Side-chain replacements in a minibinder against a Rap1a domain protein

The target is a Rap1a immunity protein domain-containing protein from Morganellaceae.

Target sequence: MKKLLLLLLIPMPLFAQNYLWDGNSVHEYSQARERLMNDTLLDANDVVKSGMYSGYIAGTFDLGSGILFCPPRSVTLNQAMDVAAKHLKNSPEARNKQASHQVVDSFISAWPCPKK

Starting binder sequence: SAEEMVKSMSPVELSGLFRGNVEFLAENFGVDLIEPAEKLATPGADDEDIKAFIERSKALAKKYAAEGTLDGKKIVLILEQIILALQEMLKARQ

The two are predicted to dock like this:
Amino acid sequence: MKKLLLLLLIPMPLFAQNYLWDGNSVHEYSQARERLMNDTLLDANDVVKSGMYSGYIAGTFDLGSGILFCPPRSVTLNQAMDVAAKHLKNSPEARNKQASHQVVDSFISAWPCPKK
Amino acid sequence: SAEEMVKSMSPVELSGLFRGNVEFLAENFGVDLIEPAEKLATPGADDEDIKAFIERSKALAKKYAAEGTLDGKKIVLILEQIILALQEMLKARQ
């Protein structure tokens, strides 16, 4: 009994599985995309980080479209990336939270689904 | 480093990096690799399809390197990351 109570009082972070990326990581990757697009000094690390951002946004957008948010057909990958990047830039207090929640929240705000 | 980051990626991460860079090239630079990339996503795709994509990407990188423009240099760097991701995917399939 006392040993079981001790185990309940000791946190077990190795068993807590929440998410792979937080908002800080996705924000950094969005900044690497901005550098790649705007700078004359080229860095292969920024290309990798930008590609990770692009893939993350594309995947989240495709998964949630028509379910969690309702973007028109004209929305491009660059537009979705810009919407998420703006949210992350403007919400530094939320960056320690799950990346997918930050990105999805930005898409819900931009493209809410009609209520039934 | 870029190479170390890619070599440490899981197959799911490599697939995301590949997709992200292919879409980025098409949308931002007009380098359209979408159709051949979709072929790689089909269940019937094999290692020869991946190798063919690598060779197509190398040929494009040579073309854009010869332009000597800033946009051409960006395209070359992105194509190099596509090639690296596919090479790591081939290693994981063996």

All structures and binding outcomes here are computed predictions, and none is measured in an experiment.

The first mutant is G20→V, in the binder's second helix, where glycine just grazes target G51, S54 and G55. The replacement likely makes a looser binder than the starting design, which remains the incumbent, the best design so far. The mutant cannot be placed reliably on the target. With target glycines opposite, the helices probably approach too closely to admit a branched side chain.

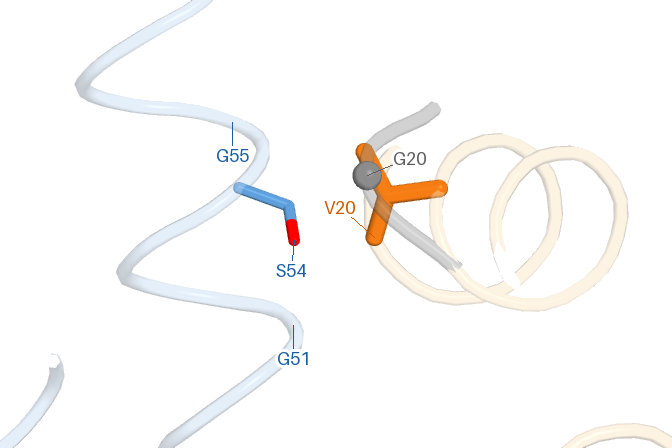
G20→V beside target G51, S54 and G55, with the old side chain gray, the new one orange and target residues blue. Dashes in these pictures mark polar contacts in a single prediction; some don't hold up in repeat predictions, and the text doesn't count them.

Q81→M changes a glutamine in the binder's fifth helix that rests against target V47 and V48. Following this replacement, the binder is expected to bind less tightly than the incumbent, so Q81 stays. Methionine meets the same valines, while binder E27 trades a hydrogen bond to target T76 for one to N78 and loses its packing against L77. These shifts do not clearly explain the loss.

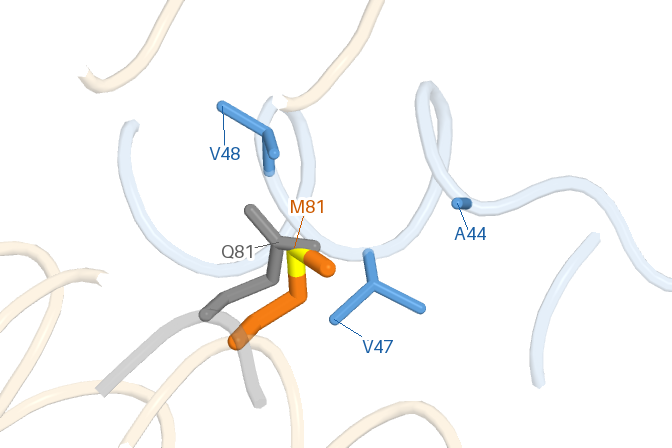
Q81→M with target A44, V47 and V48.

K74→W replaces a fifth-helix lysine that lies against target L36 and L42 and hydrogen-bonds to the backbone of L36 and M37. With this change, the complex is predicted to form far less readily, and K74 is kept. No dependable bound arrangement emerges. Tryptophan probably cannot reproduce the bonds from lysine's amino group to backbone carbonyls, and its rigid rings may crowd the site.

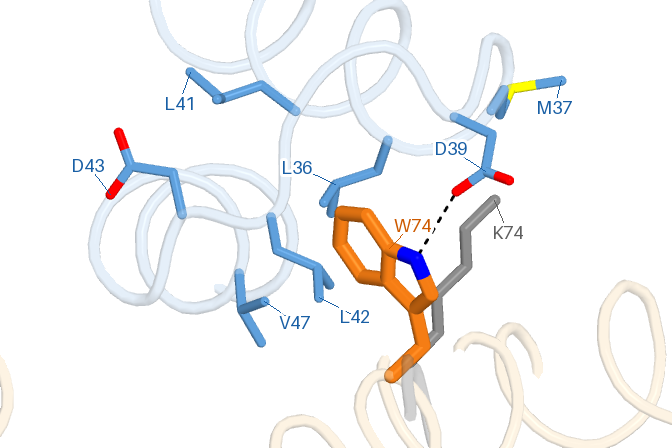
K74→W among target residues including L36, M37 and L42.

F24→M alters a second-helix phenylalanine that contacts target R33, L36 and M37. The prediction flags a possible affinity gain, and this mutant becomes the incumbent. Methionine keeps target L36 and M37, gives up R33 and reaches S50. Binder R19 now meets target A58, and the backbone of binder G20 hydrogen-bonds to target S54. A flexible chain in place of the ring may let the helix settle more snugly.

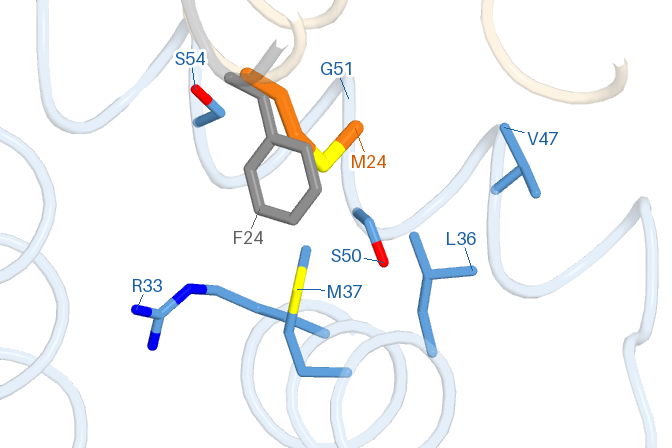
F24→M with target R33, L36, M37, S50 and S54.

M9→F changes a binder loop residue that leans on target M52. The replacement is estimated to diminish binding relative to the incumbent, so M9 stays. Phenylalanine retains target M52 and adds V48, which leaves the loss unexplained. Touching more of the target need not mean fitting it better.

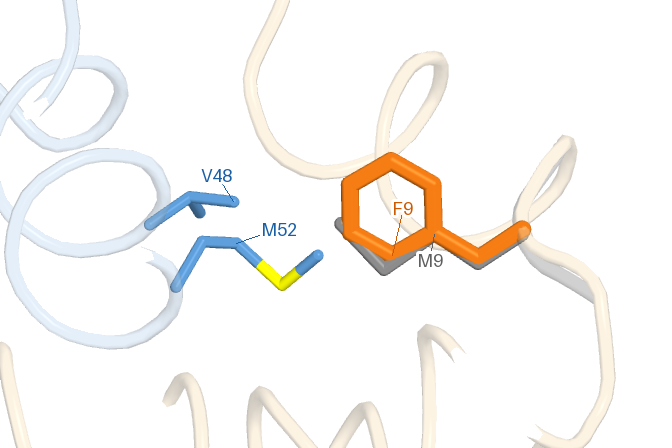
M9→F beside target V48 and M52.

E27→M replaces a second-helix glutamate that sits against target L77 and N78 and hydrogen-bonds to the backbone of N78. In the prediction, this mutant binds far less strongly than the incumbent, and it is set aside. Methionine touches the same residues without the hydrogen bond, while binder K73 picks up target L42. The exposed backbone here plausibly prefers a polar, acidic neighbor to a greasy one.

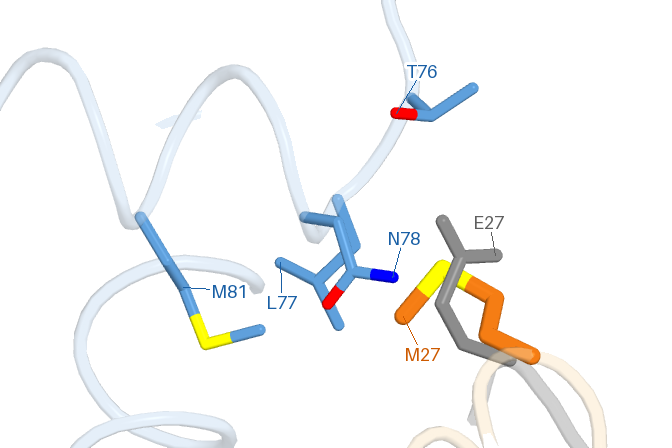
E27→M with target T76, L77, N78 and M81.

N21→L changes a second-helix asparagine that only brushes target V47 and G51. It likely makes a far tighter binder, and L21 joins M24 in the incumbent. Leucine now packs against both target residues. A valine and a glycine offer no side-chain partner for a polar amide, so covering them with hydrocarbon is probably much more favorable.

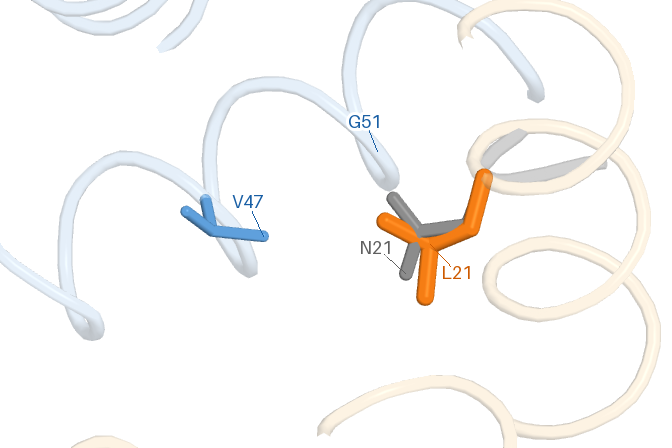
N21→L facing target V47 and G51.

G16→I adds a side chain to the second helix where glycine makes only glancing contact with target G51 and G55. Following this replacement, the binder is expected to bind more tightly, and I16 is carried forward with L21 and M24. Isoleucine nestles against target W21, M52, G55 and Y56. Binder E13 also gains contact with target L20 and W21, hydrogen-bonding to the latter. The new side chain appears to fill a hydrophobic hollow that glycine leaves empty.

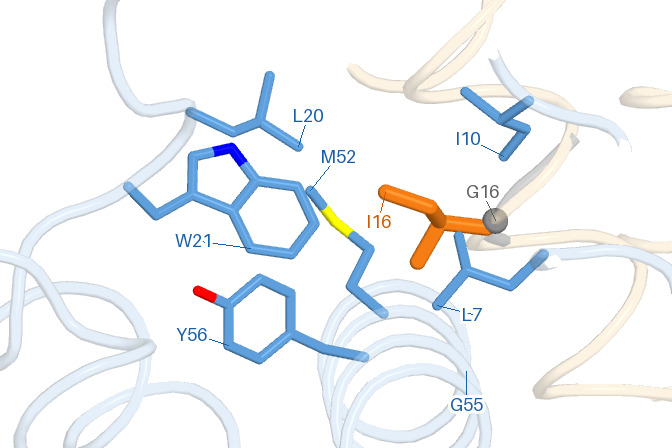
G16→I with target L20, W21, M52, G55 and Y56, the old binder laid onto the new pose.

L70→S replaces a fifth-helix leucine that touches target T40 and L42. With this change, the complex is predicted to form about as readily, and the incumbent stands. Serine makes no lasting contact, and binder K74 loses its hydrogen bond to the backbone of target M37. Both that bond and the leucine's packing seem dispensable in this design.

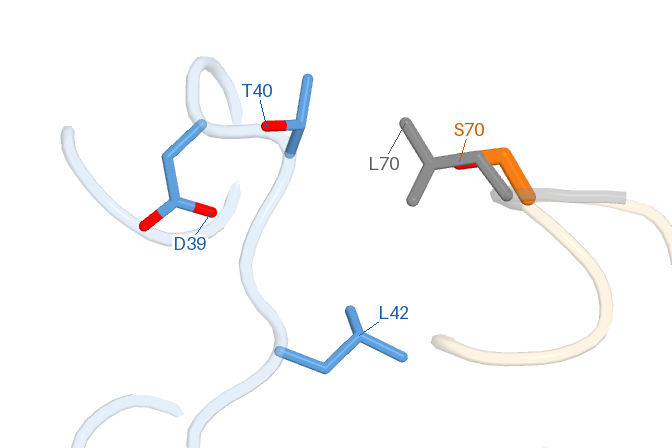
L70→S near target D39, T40 and L42.

R19→F removes a second-helix arginine that lies against target A58 and forms a salt bridge with D62. The prediction flags this as possibly neutral for affinity, so R19 stays. Phenylalanine finds no consistent partner, and binder M24 shifts from target S54 to L36. The salt bridge may be worth little overall, as is common when water competes for the charges.

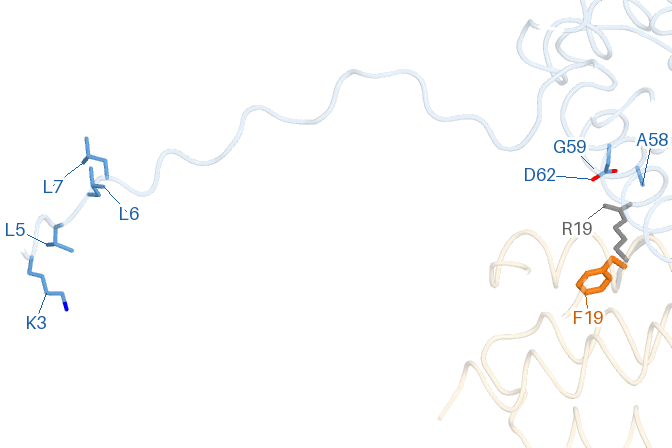
R19→F with target residues including A58, G59 and D62.

L17→M changes a second-helix leucine seated on target V48, G51 and M52. The replacement is estimated to leave binding about the same, and L17 is kept. Methionine covers the same residues, suggesting that this patch accepts either of these similarly sized hydrophobic side chains.

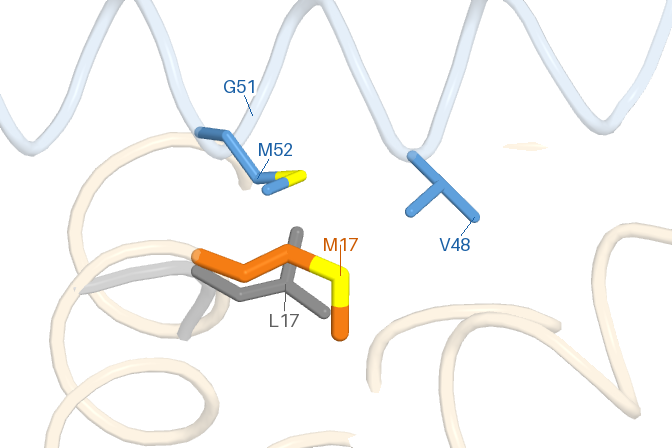
L17→M against target V48, G51 and M52.

F29→E puts an acid in place of a second-helix phenylalanine that touches target M37. In the prediction, this mutant binds about as strongly as the incumbent, which is retained. Glutamate has no stable contact with the target. Binder G20 and M24 lose their interactions with target S54, and binder N28 its packing against target M37, while binder L77 gains target A44. The ring probably contributes little, though the contacts do not explain why the other losses are tolerated.

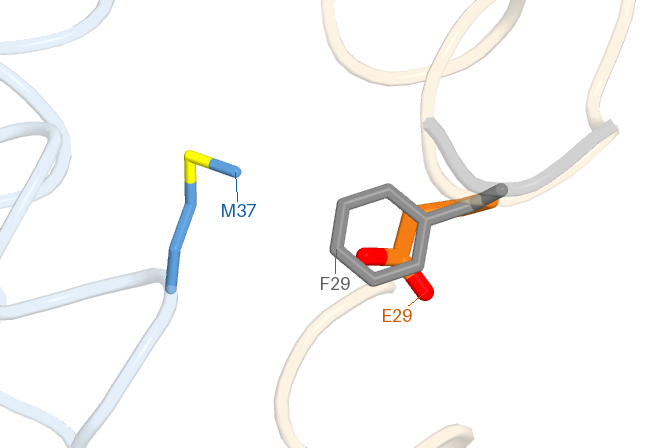
F29→E beside target M37.

E27→D shortens the binder glutamate that, in the incumbent, rests against target L77 and N78 and hydrogen-bonds to their backbone. This likely makes the binder neither tighter nor looser, so E27 stays. Aspartate only skims those residues and lacks the hydrogen bonds, while binder M24 exchanges target S54 for L36 and M37. Set beside E27→M, this suggests that charge or polarity matters more than the particular bonds, although the two mutants come from different incumbents.

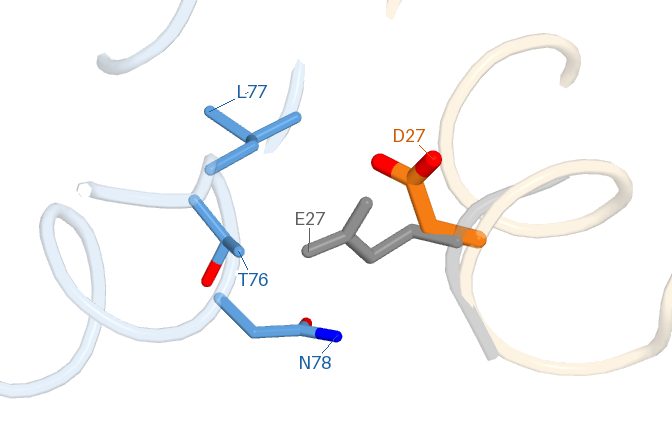
E27→D with target T76, L77 and N78.

E23→Y replaces a second-helix glutamate that contacts target L77. Following this change, the binder is expected to bind about as tightly as the incumbent, and E23 is kept. Tyrosine spans target A58 and L77, while binder R19 loses both target A58 and its salt bridge to D62. The gain and the losses may cancel, or each may simply be small.

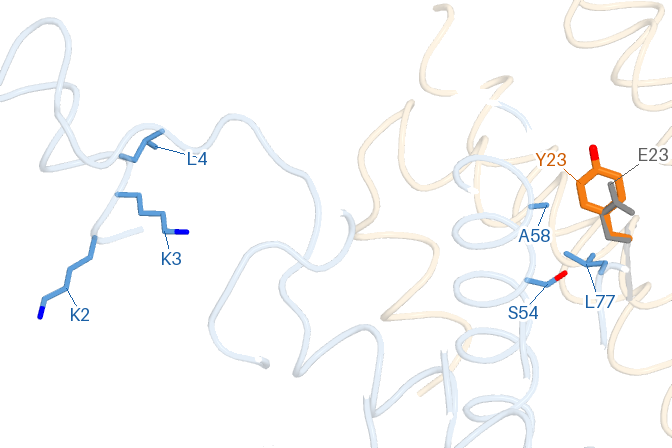
E23→Y with target residues including S54, A58 and L77.

I16→V trims the binder isoleucine lodged against target W21, M52, G55 and Y56. With this change, the complex is predicted to form about as readily, and I16 stays. Valine reaches the same residues. Binder V12 gains target L20, and binder G20 loses its hydrogen bond to target S54. Either branched side chain appears large enough to occupy the hollow.

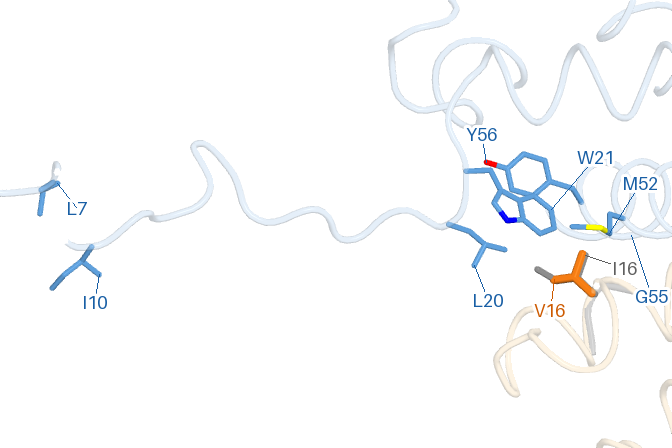
I16→V with target L20, W21, M52, G55 and Y56.

K73→F changes a fifth-helix lysine that scarcely reaches target L42. The prediction suggests little or no effect on affinity, and the incumbent is unchanged. Phenylalanine makes equally faint contact, so the position probably lies too near the edge of the interface for a ring to help.

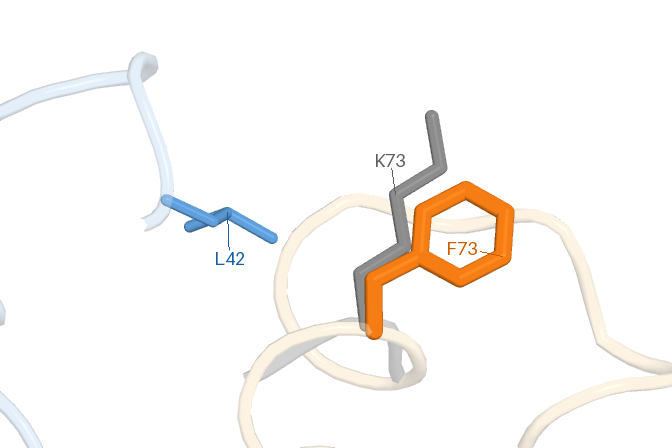
K73→F near target L42.

The best design overall is G16→I + N21→L + F24→M, which has a confidently modelled interface and is predicted to bind far more tightly than the start.

Final binder sequence: SAEEMVKSMSPVELSILFRGLVEMLAENFGVDLIEPAEKLATPGADDEDIKAFIERSKALAKKYAAEGTLDGKKIVLILEQIILALQEMLKARQ

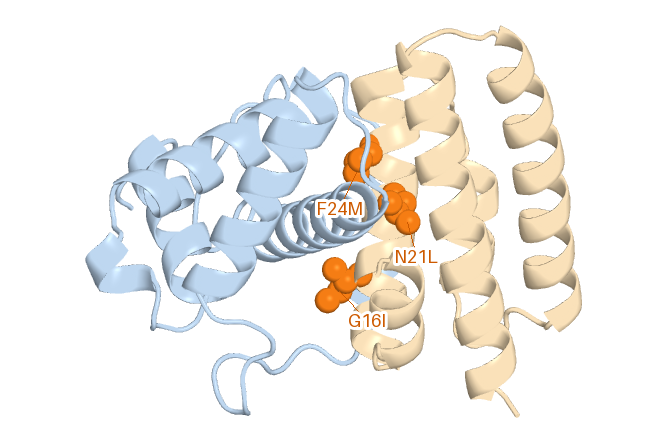
The whole final complex, with the target pale blue, the binder pale orange and binder I16, L21 and M24 as orange spheres.

The predictions favor a binder whose second helix lays nonpolar side chains along the target helix from V47 to Y56. The largest gain comes from leucine at binder position 21, over target V47 and G51. Elsewhere on that binder helix, position 16 suits isoleucine or valine, 17 takes leucine or methionine, and 24 prefers methionine to phenylalanine. Glycines need judging individually: binder position 16 has room for a side chain, whereas 20 fares better as glycine than as valine.

Around this core, the predictions favor an acidic residue at binder position 27, beside target L77 and N78, and lysine at 74, reaching the backbone of target L36 and M37. Binder positions 19, 23, 29, 70 and 73 each tolerate the replacement tried, without benefit. The changes to avoid are above all E27→M and K74→W, which put hydrophobic side chains against polar backbone, followed by G20→V, M9→F and Q81→M. Added hydrophobic bulk improves predicted binding where it appears to fill unused nonpolar space in the core of the interface.